Designing a minibinder against a Pyricularia DUF7053 protein

The target is a DUF7053 domain-containing protein from Pyricularia: MVAQMTIEVSYPLPPDLPPSAVLAALHTSYEPLMKPHPFQKGFKRRPLSVDEVVDDPFFRADGRKLESYEVSDRIPILPGVHKDITVPAVFQSFDGGVRCRADAPGGVRIWSVYEPRKAAAAGGESGGAGFELHETAVIECSAIFKRFVAKNFETSHRENLKGIVGLLADMHRQGEKRGVLTGM

The starting binder has 70 residues: NELLRRLNRELEALLDAKREVAARGLADSDEGKDIMDDLMNTLIHRAMANRGNPEAVEMIKSFSRRLKAP

A model of the two together, with the target as the first chain:
Amino acid sequence: MVAQMTIEVSYPLPPDLPPSAVLAALHTSYEPLMKPHPFQKGFKRRPLSVDEVVDDPFFRADGRKLESYEVSDRIPILPGVHKDITVPAVFQSFDGGVRCRADAPGGVRIWSVYEPRKAAAAGGESGGAGFELHETAVIECSAIFKRFVAKNFETSHRENLKGIVGLLADMHRQGEKRGVLTGM
Amino acid sequence: NELLRRLNRELEALLDAKREVAARGLADSDEGKDIMDDLMNTLIHRAMANRGNPEAVEMIKSFSRRLKAP
Repeated sequence: MVAQMTIEVSYPLPPDLPPSAVLAALHTSYEPLMKPHPFQKGFKRRPLSVDEVVDDPFFRADGRKLESYEVSDRIPILPGVHKDITVPAVFQSFDGGVRCRADAPGGVRIWSVYEPRKAAAAGGESGGAGFELHETAVIECSAIFKRFVAKNFETSHRENLKGIVGLLADMHRQGEKRGVLTGM
Repeated sequence: NELLRRLNRELEALLDAKREVAARGLADSDEGKDIMDDLMNTLIHRAMANRGNPEAVEMIKSFSRRLKAP
């Protein structure tokens, strides 16, 4: 039996990283979504076939290109023991963000949507509401693993978002620094 | 069926584009791989646009196997 769950996680953007820069960066390259992943040891572009996507309504017939990558991970099992896995991922951009479907071992499939958005304001505070990178993930897995996955998913994906935001912020600062020097 | 005949003509044009990539000696280059990804994406989008027509989807799936063949 398969189980399905929806998890939402967010991580705040630093003040010097506007949401428009996040969106532009992610629409330019999906590497920031893969590179900070824990245990990741590499990723490469892979061929995508019609069979892999035609029956999945998550992907839209809107002219936006689908790109697929093979993400390689080395998962620690025990001290000195690890397992190498390969996770195919399929990406499609949309106006507000990026869609990604990942196929993890054990029949785990994850449909994620990444969007920069305005963070919810607390109380009646005035002034600039912050921004966040938001992930909505639908996870399909064996019902046997549902409790285990639900228990650990939110924390691990929040740490992923922290890594993603950190990389995007570094890239943005580096781009602003070059722009100031060349504008001189 | 006129829809299927038009679809077949479009698909054969994609095969001609693949032959041109090979004729220009680009098949193993990064440029050639990008062109092939674009051709496959064209097929993917035709298939997604025809999700309500199983015969069209099967035609496109069959053709994508021809497009991937060496």

The site runs from Arg45, on a strand of the target, through a short helix and the loops around it. It offers nonpolar side chains such as Leu48, Val50, Val53, Val54 and Leu66, positive charges at Arg45 and Lys65, and negative ones at Asp51 and Asp55. The binder meets it with helices 2 and 3 and the loop between them.

All structures and outcomes here are computed, not measured. Each candidate changes binder residues in the reference, meaning the best design so far, and replaces it only by ranking higher.

1. What happens with Ile44→His and His45→Val, both on helix 2? Predicted affinity falls sharply. His44 gains a hydrogen bond to the backbone of target Leu48 but loses isoleucine's contacts with Ser49 and Val53. Val45 cannot keep histidine's bond to the backbone of target Arg64. A polar ring in a nonpolar patch and a missing hydrogen bond are both plausible costs, and this pair cannot separate them.

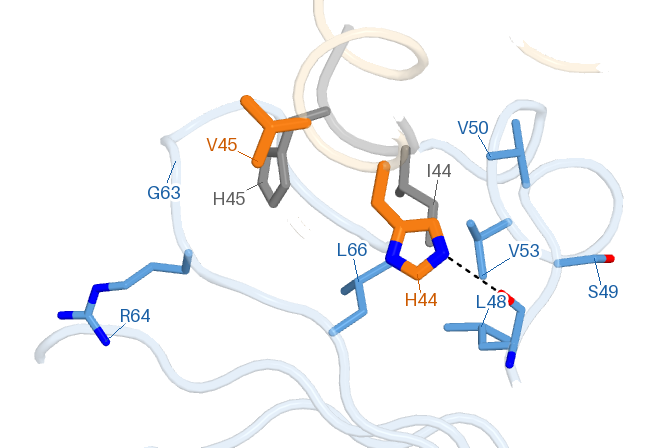
Ile44→His and His45→Val, with old side chains in gray, new ones in orange, and target residues including Leu48, Val50, Arg64 and Leu66 in blue. In every panel, a dashed line is a polar contact in that particular model; only those that persist from model to model count as bonds in the text.

2. Does Lys61→Arg on helix 3 make a difference? Predicted affinity stays about level, and the reference stands. Lysine rests against target Asp51 and Val54 and forms a salt bridge with Asp55, while arginine bridges to Asp51 and Asp55. Either positive side chain seems to suit this acidic spot.

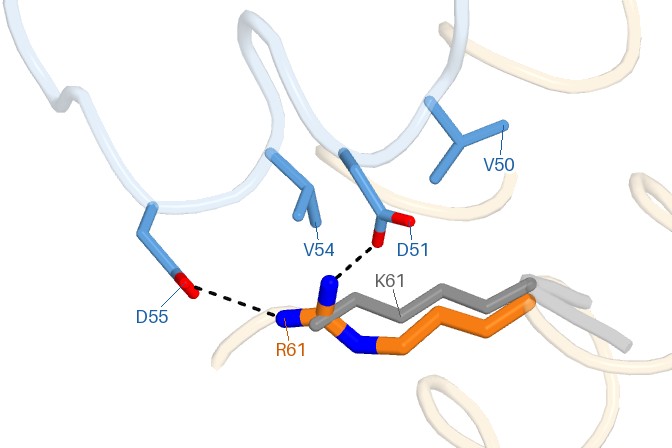
Lys61→Arg beside target Asp51, Val54 and Asp55.

3. How does Ala47→Trp on helix 2 fare? It is expected to hurt badly. Alanine touches only target Val54, whereas tryptophan spreads over Val53, Val54 and Asp55. Meanwhile, binder Arg51 loses its packing and backbone hydrogen bond with Val54, which suggests that the large ring crowds its neighbor.

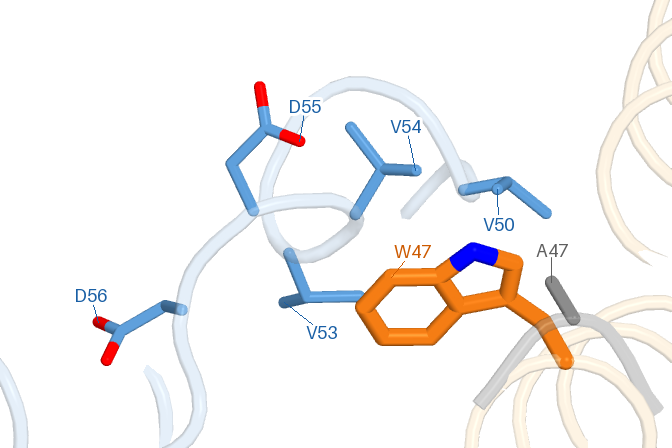
Ala47→Trp with target Val53, Val54 and Asp55.

4. What follows from Asp34→Arg and Asp37→Glu on helix 2? Predicted affinity rises, and this candidate becomes the reference. The aspartates pair with target Arg45. Arg34 has no stable partner here, but Glu37 keeps the salt bridge to Arg45 and also pairs with target Lys65, lying along its side chain. Glutamate's longer reach is a likely reason, although neither change is tested alone.

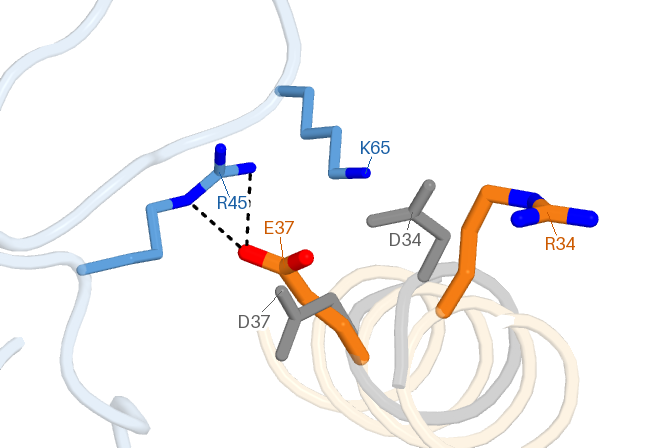
Asp34→Arg and Asp37→Glu near target Arg45 and Lys65.

5. What does Arg51→Tyr do in the binder's loop? It brings a steep fall in predicted affinity. Arginine hydrogen-bonds to the target backbone at Val53, Val54, Asp56 and Phe59. Tyrosine makes no lasting contact, and binder Ala47 and Val57 lose touch with target Val54. A stiff ring with one hydroxyl probably cannot replace arginine's fan of hydrogen-bond donors.

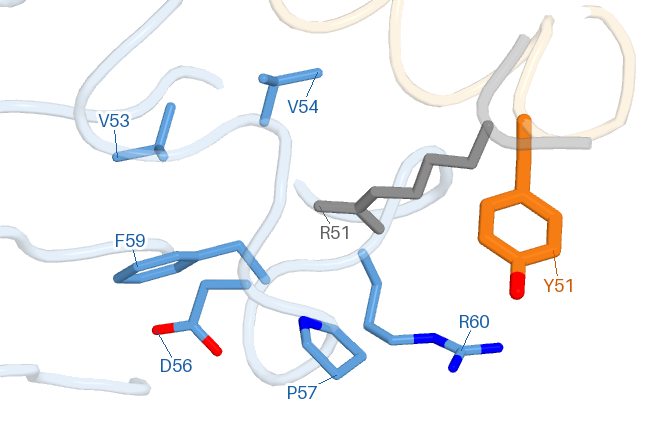
Arg51→Tyr with target Val53, Val54, Asp56 and Phe59.

6. How does Glu37→Ile on helix 2 compare? The change is expected to hurt. Isoleucine only grazes target Arg45, so glutamate's salt bridges to Arg45 and Lys65 disappear, as does the one from binder Asp38 to Lys65. This basic patch appears to favor a negative partner.

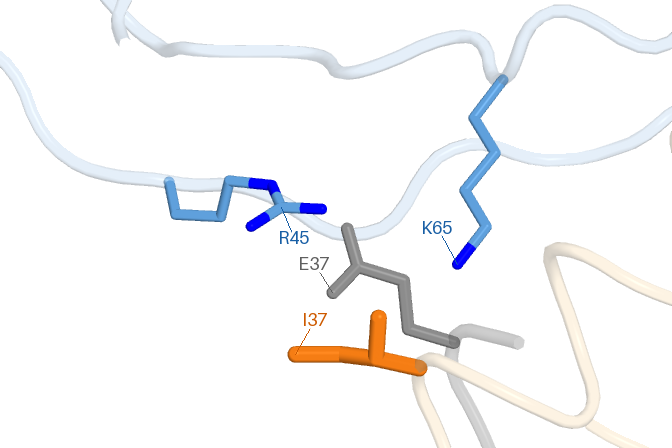
Glu37→Ile beside target Arg45 and Lys65.

7. What about Glu37→Asn with Ile44→Val on the same helix? Predicted affinity falls. The shorter, neutral Asn37 holds neither Arg45 nor Lys65 of the target. Val44 keeps isoleucine's nonpolar partners but misses target Ser49, and binder Ile60 parts from target Val50. The lost charge fits the previous result, though the smaller side chain at 44 may contribute.

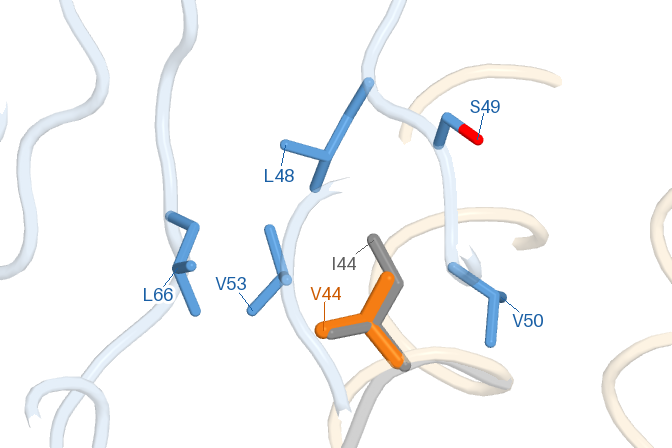
Ile44→Val among target Leu48, Ser49, Val50, Val53 and Leu66.

8. Does Leu11→Gly on helix 1 matter? It is expected to help, and it joins the reference. Neither residue makes sustained contact with the target, although binder Ser64 gains a hydrogen bond to the backbone of target Val50. The helices may settle differently, but glycine usually destabilizes a helix, and the contacts offer no direct explanation.

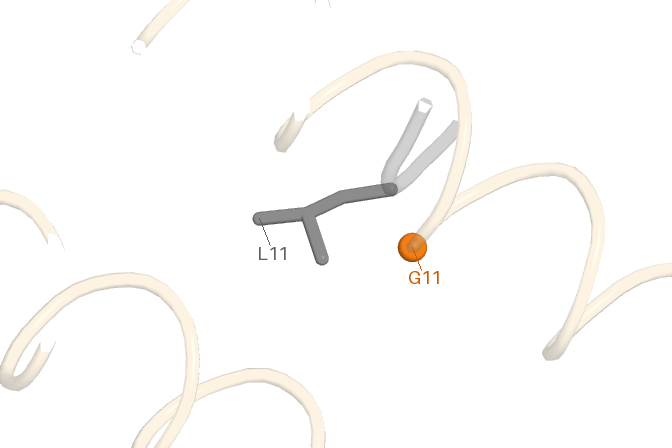
Leu11→Gly, with no target residue near enough to show.

9. Where do Asn41→Gln on helix 2 and Lys68→Ala on helix 3 lead? Predicted affinity hardly moves, so neither is kept. Glutamine, like asparagine, lies against target Lys65 and bonds to the backbone of Leu66. Alanine gives up lysine's salt bridge with target Glu52 but also removes a positive charge near target Arg46, effects that may cancel.

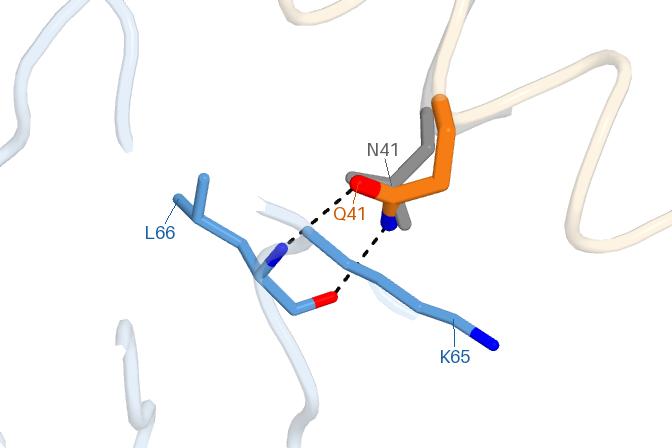
Asn41→Gln with target Lys65 and Leu66.

10. What comes of Ala47→Met on helix 2? No real change in affinity is predicted, and alanine stays. Methionine extends the contact from target Val54 to Val50 and Val53, but Val54 loses its hydrogen bond from binder Arg51 and its contact with binder Val57. Gains may offset losses, and a flexible chain seems easier to accommodate than tryptophan's ring.

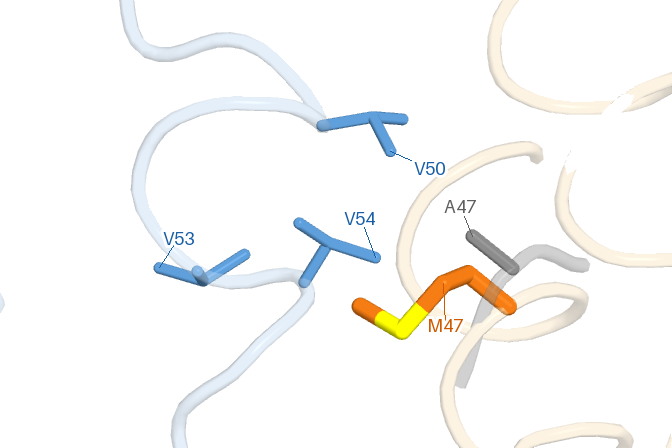
Ala47→Met beside target Val50, Val53 and Val54.

11. How do Leu43→Phe on helix 2 and Arg65→Ile on helix 3 fare together? They are expected neither to help nor to hurt, and the reference holds. Either side chain at 43 merely brushes target Val50. Ile65 drops arginine's salt bridge to target Asp51, while binder Lys61 trades its bridge to target Asp55 for contact with Val50. These charge pairs seem dispensable, at least in this combination.

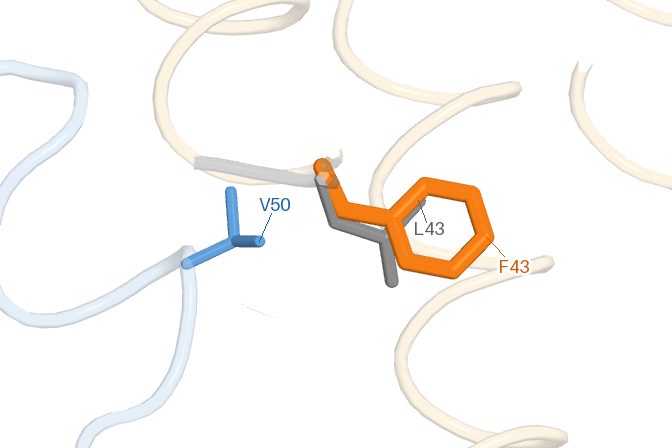
Leu43→Phe near target Val50.

12. What is the effect of Arg51→Met in the loop? Predicted affinity falls. Methionine preserves the contact with target Val54 but cannot donate arginine's hydrogen bonds to the backbone of Val54, Asp56 and Phe59. The inference is that arginine's polar tip matters beyond the length of its chain.

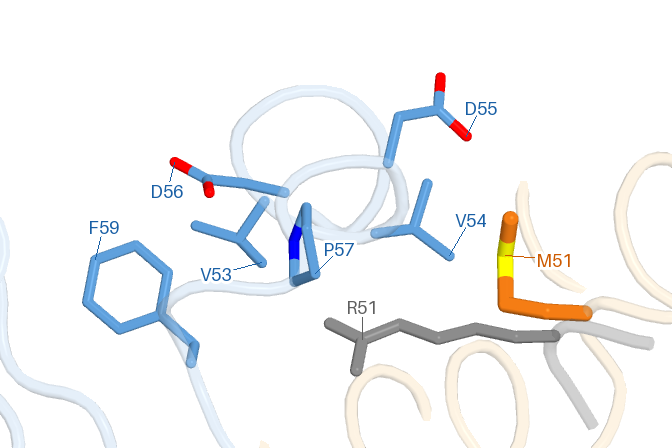
Arg51→Met with target Val54, Asp56 and Phe59.

13. What if Arg51→Thr in the loop comes with Lys68→Tyr on helix 3? The pair is expected to hurt. Threonine scarcely reaches target Val54 and makes none of arginine's backbone bonds. Tyr68 exchanges the salt bridge to target Glu52 for contact with Pro47, Leu48 and Ser49. The other results at 51 point toward the loss of arginine, but tyrosine's own effect is unknown.

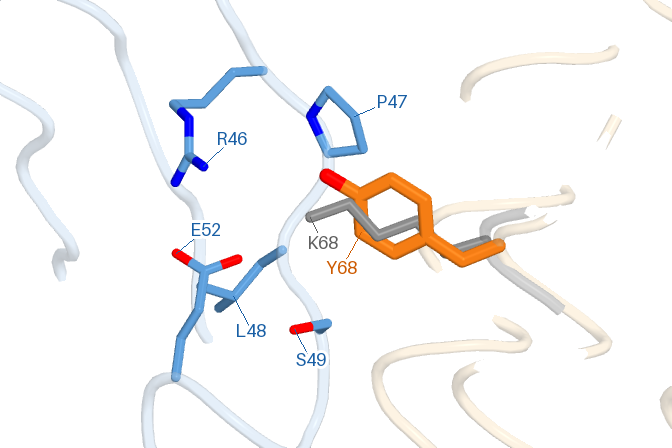
Lys68→Tyr beside target Pro47, Leu48, Ser49 and Glu52.

14. Does Asn41→Asp on helix 2 shift the balance? Predicted affinity is essentially unchanged, so asparagine remains. Aspartate keeps the same contact with target Lys65 and the hydrogen bond to the Leu66 backbone. Its charge yields no salt bridge with the lysine, suggesting that hydrogen bonding matters more than charge here.

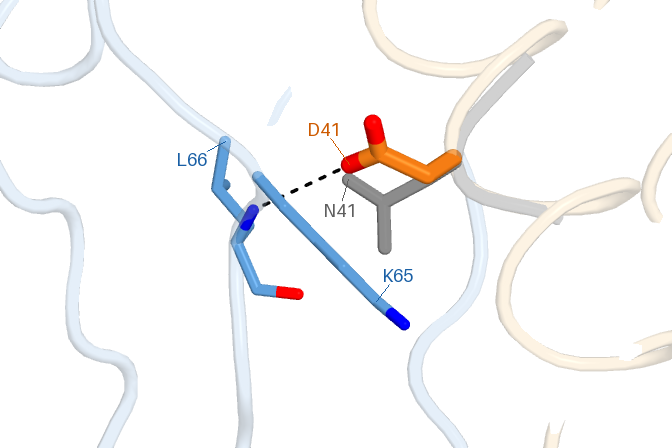
Asn41→Asp next to target Lys65 and Leu66.

15. How does Ser64→Val on helix 3 turn out? A fall in predicted affinity follows. Valine still touches target Val50 but lacks the hydroxyl that bonds to its backbone. Binder Ile60 also loses target Val50, and binder Ile44 loses target Val53, so the branched side chain may disturb nearby packing as well.

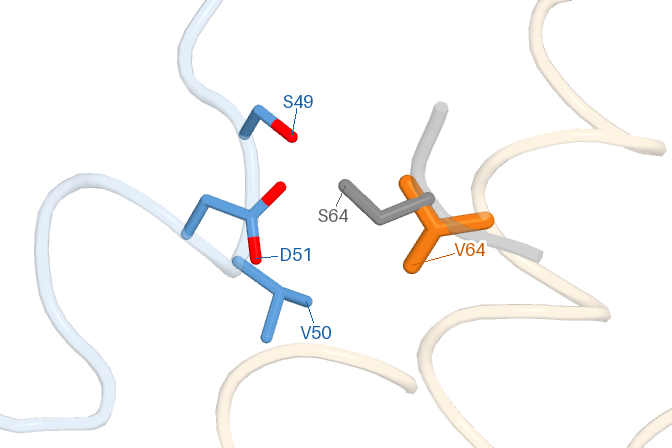
Ser64→Val with target Ser49, Val50 and Asp51.

16. What does Met48→Lys on helix 2 bring? It is expected to hurt a great deal. Lysine keeps methionine's contacts with target Phe59, Arg60 and Ala61 and adds hydrogen bonds to the backbone of Val53, Val54, Asp56 and Phe59. However, binder Arg51 loses its own bonds to Asp56 and Phe59. The two positive side chains probably compete for the same carbonyls, and partly burying another charge may add to the cost.

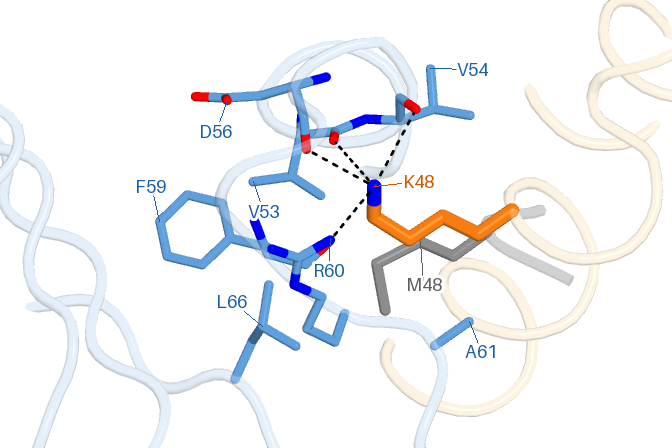
Met48→Lys among target Val54, Asp56, Phe59, Arg60 and Ala61.

17. What happens with Met40→Gln on helix 2? Predicted affinity rises, making this the reference. Methionine lies against target Leu48 and Ser49, whereas glutamine only skims these and Val50. A polar side chain may suit the rim of the interface, but the lighter contact does not itself explain the gain.

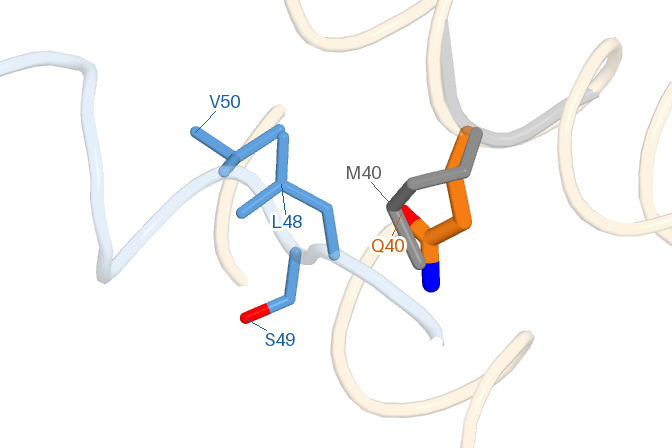
Met40→Gln near target Leu48, Ser49 and Val50.

The best design overall carries Leu11→Gly, Asp34→Arg, Asp37→Glu and Met40→Gln. It ranks far above the start, and its interface is modelled with confidence.

Its sequence is: NELLRRLNREGEALLDAKREVAARGLADSDEGKRIMEDLQNTLIHRAMANRGNPEAVEMIKSFSRRLKAP

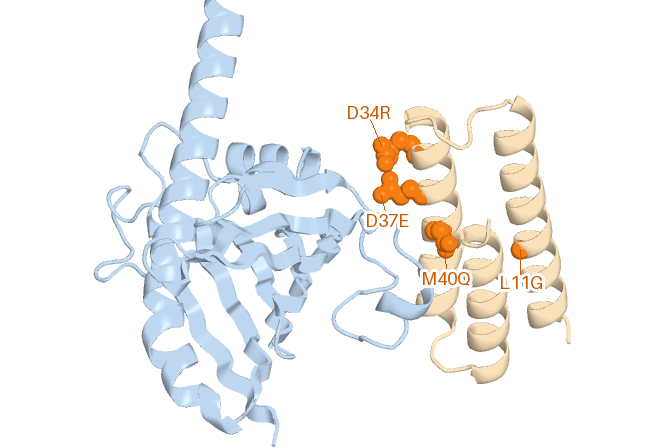
The whole final complex, with the target in pale blue, the binder in pale orange and side chains that differ from the start as orange spheres.

What does this target want from a binder? The predictions favor arginine at binder position 51, donating hydrogen bonds to the target backbone at Val54, Asp56 and Phe59. Around it they favor keeping a nonpolar face: Ile44 against the target's leucine and valine patch, Met48 against target Phe59, Arg60 and Ala61, and a small or flexible residue at 47. They also favor glutamate at 37, reaching target Arg45 and Lys65, and serine at 64, bonding to the backbone of target Val50.

Binder position 41 accepts asparagine, glutamine or aspartate, each keeping the bond to target Leu66, and position 61 accepts lysine or arginine. Gly11 and Gln40 are favored for unclear reasons. Arg34 is unproven alone, and in the final model it sits against the like-charged target Arg45.

The predictions argue against replacing binder Arg51 or intruding on it with lysine at 48 or tryptophan at 47. They also disfavor removing the charge at 37, placing valine at 64, and combining histidine at 44 with valine at 45. Extra contacts are not expected to help when they displace the binder's hydrogen bonds to the target backbone.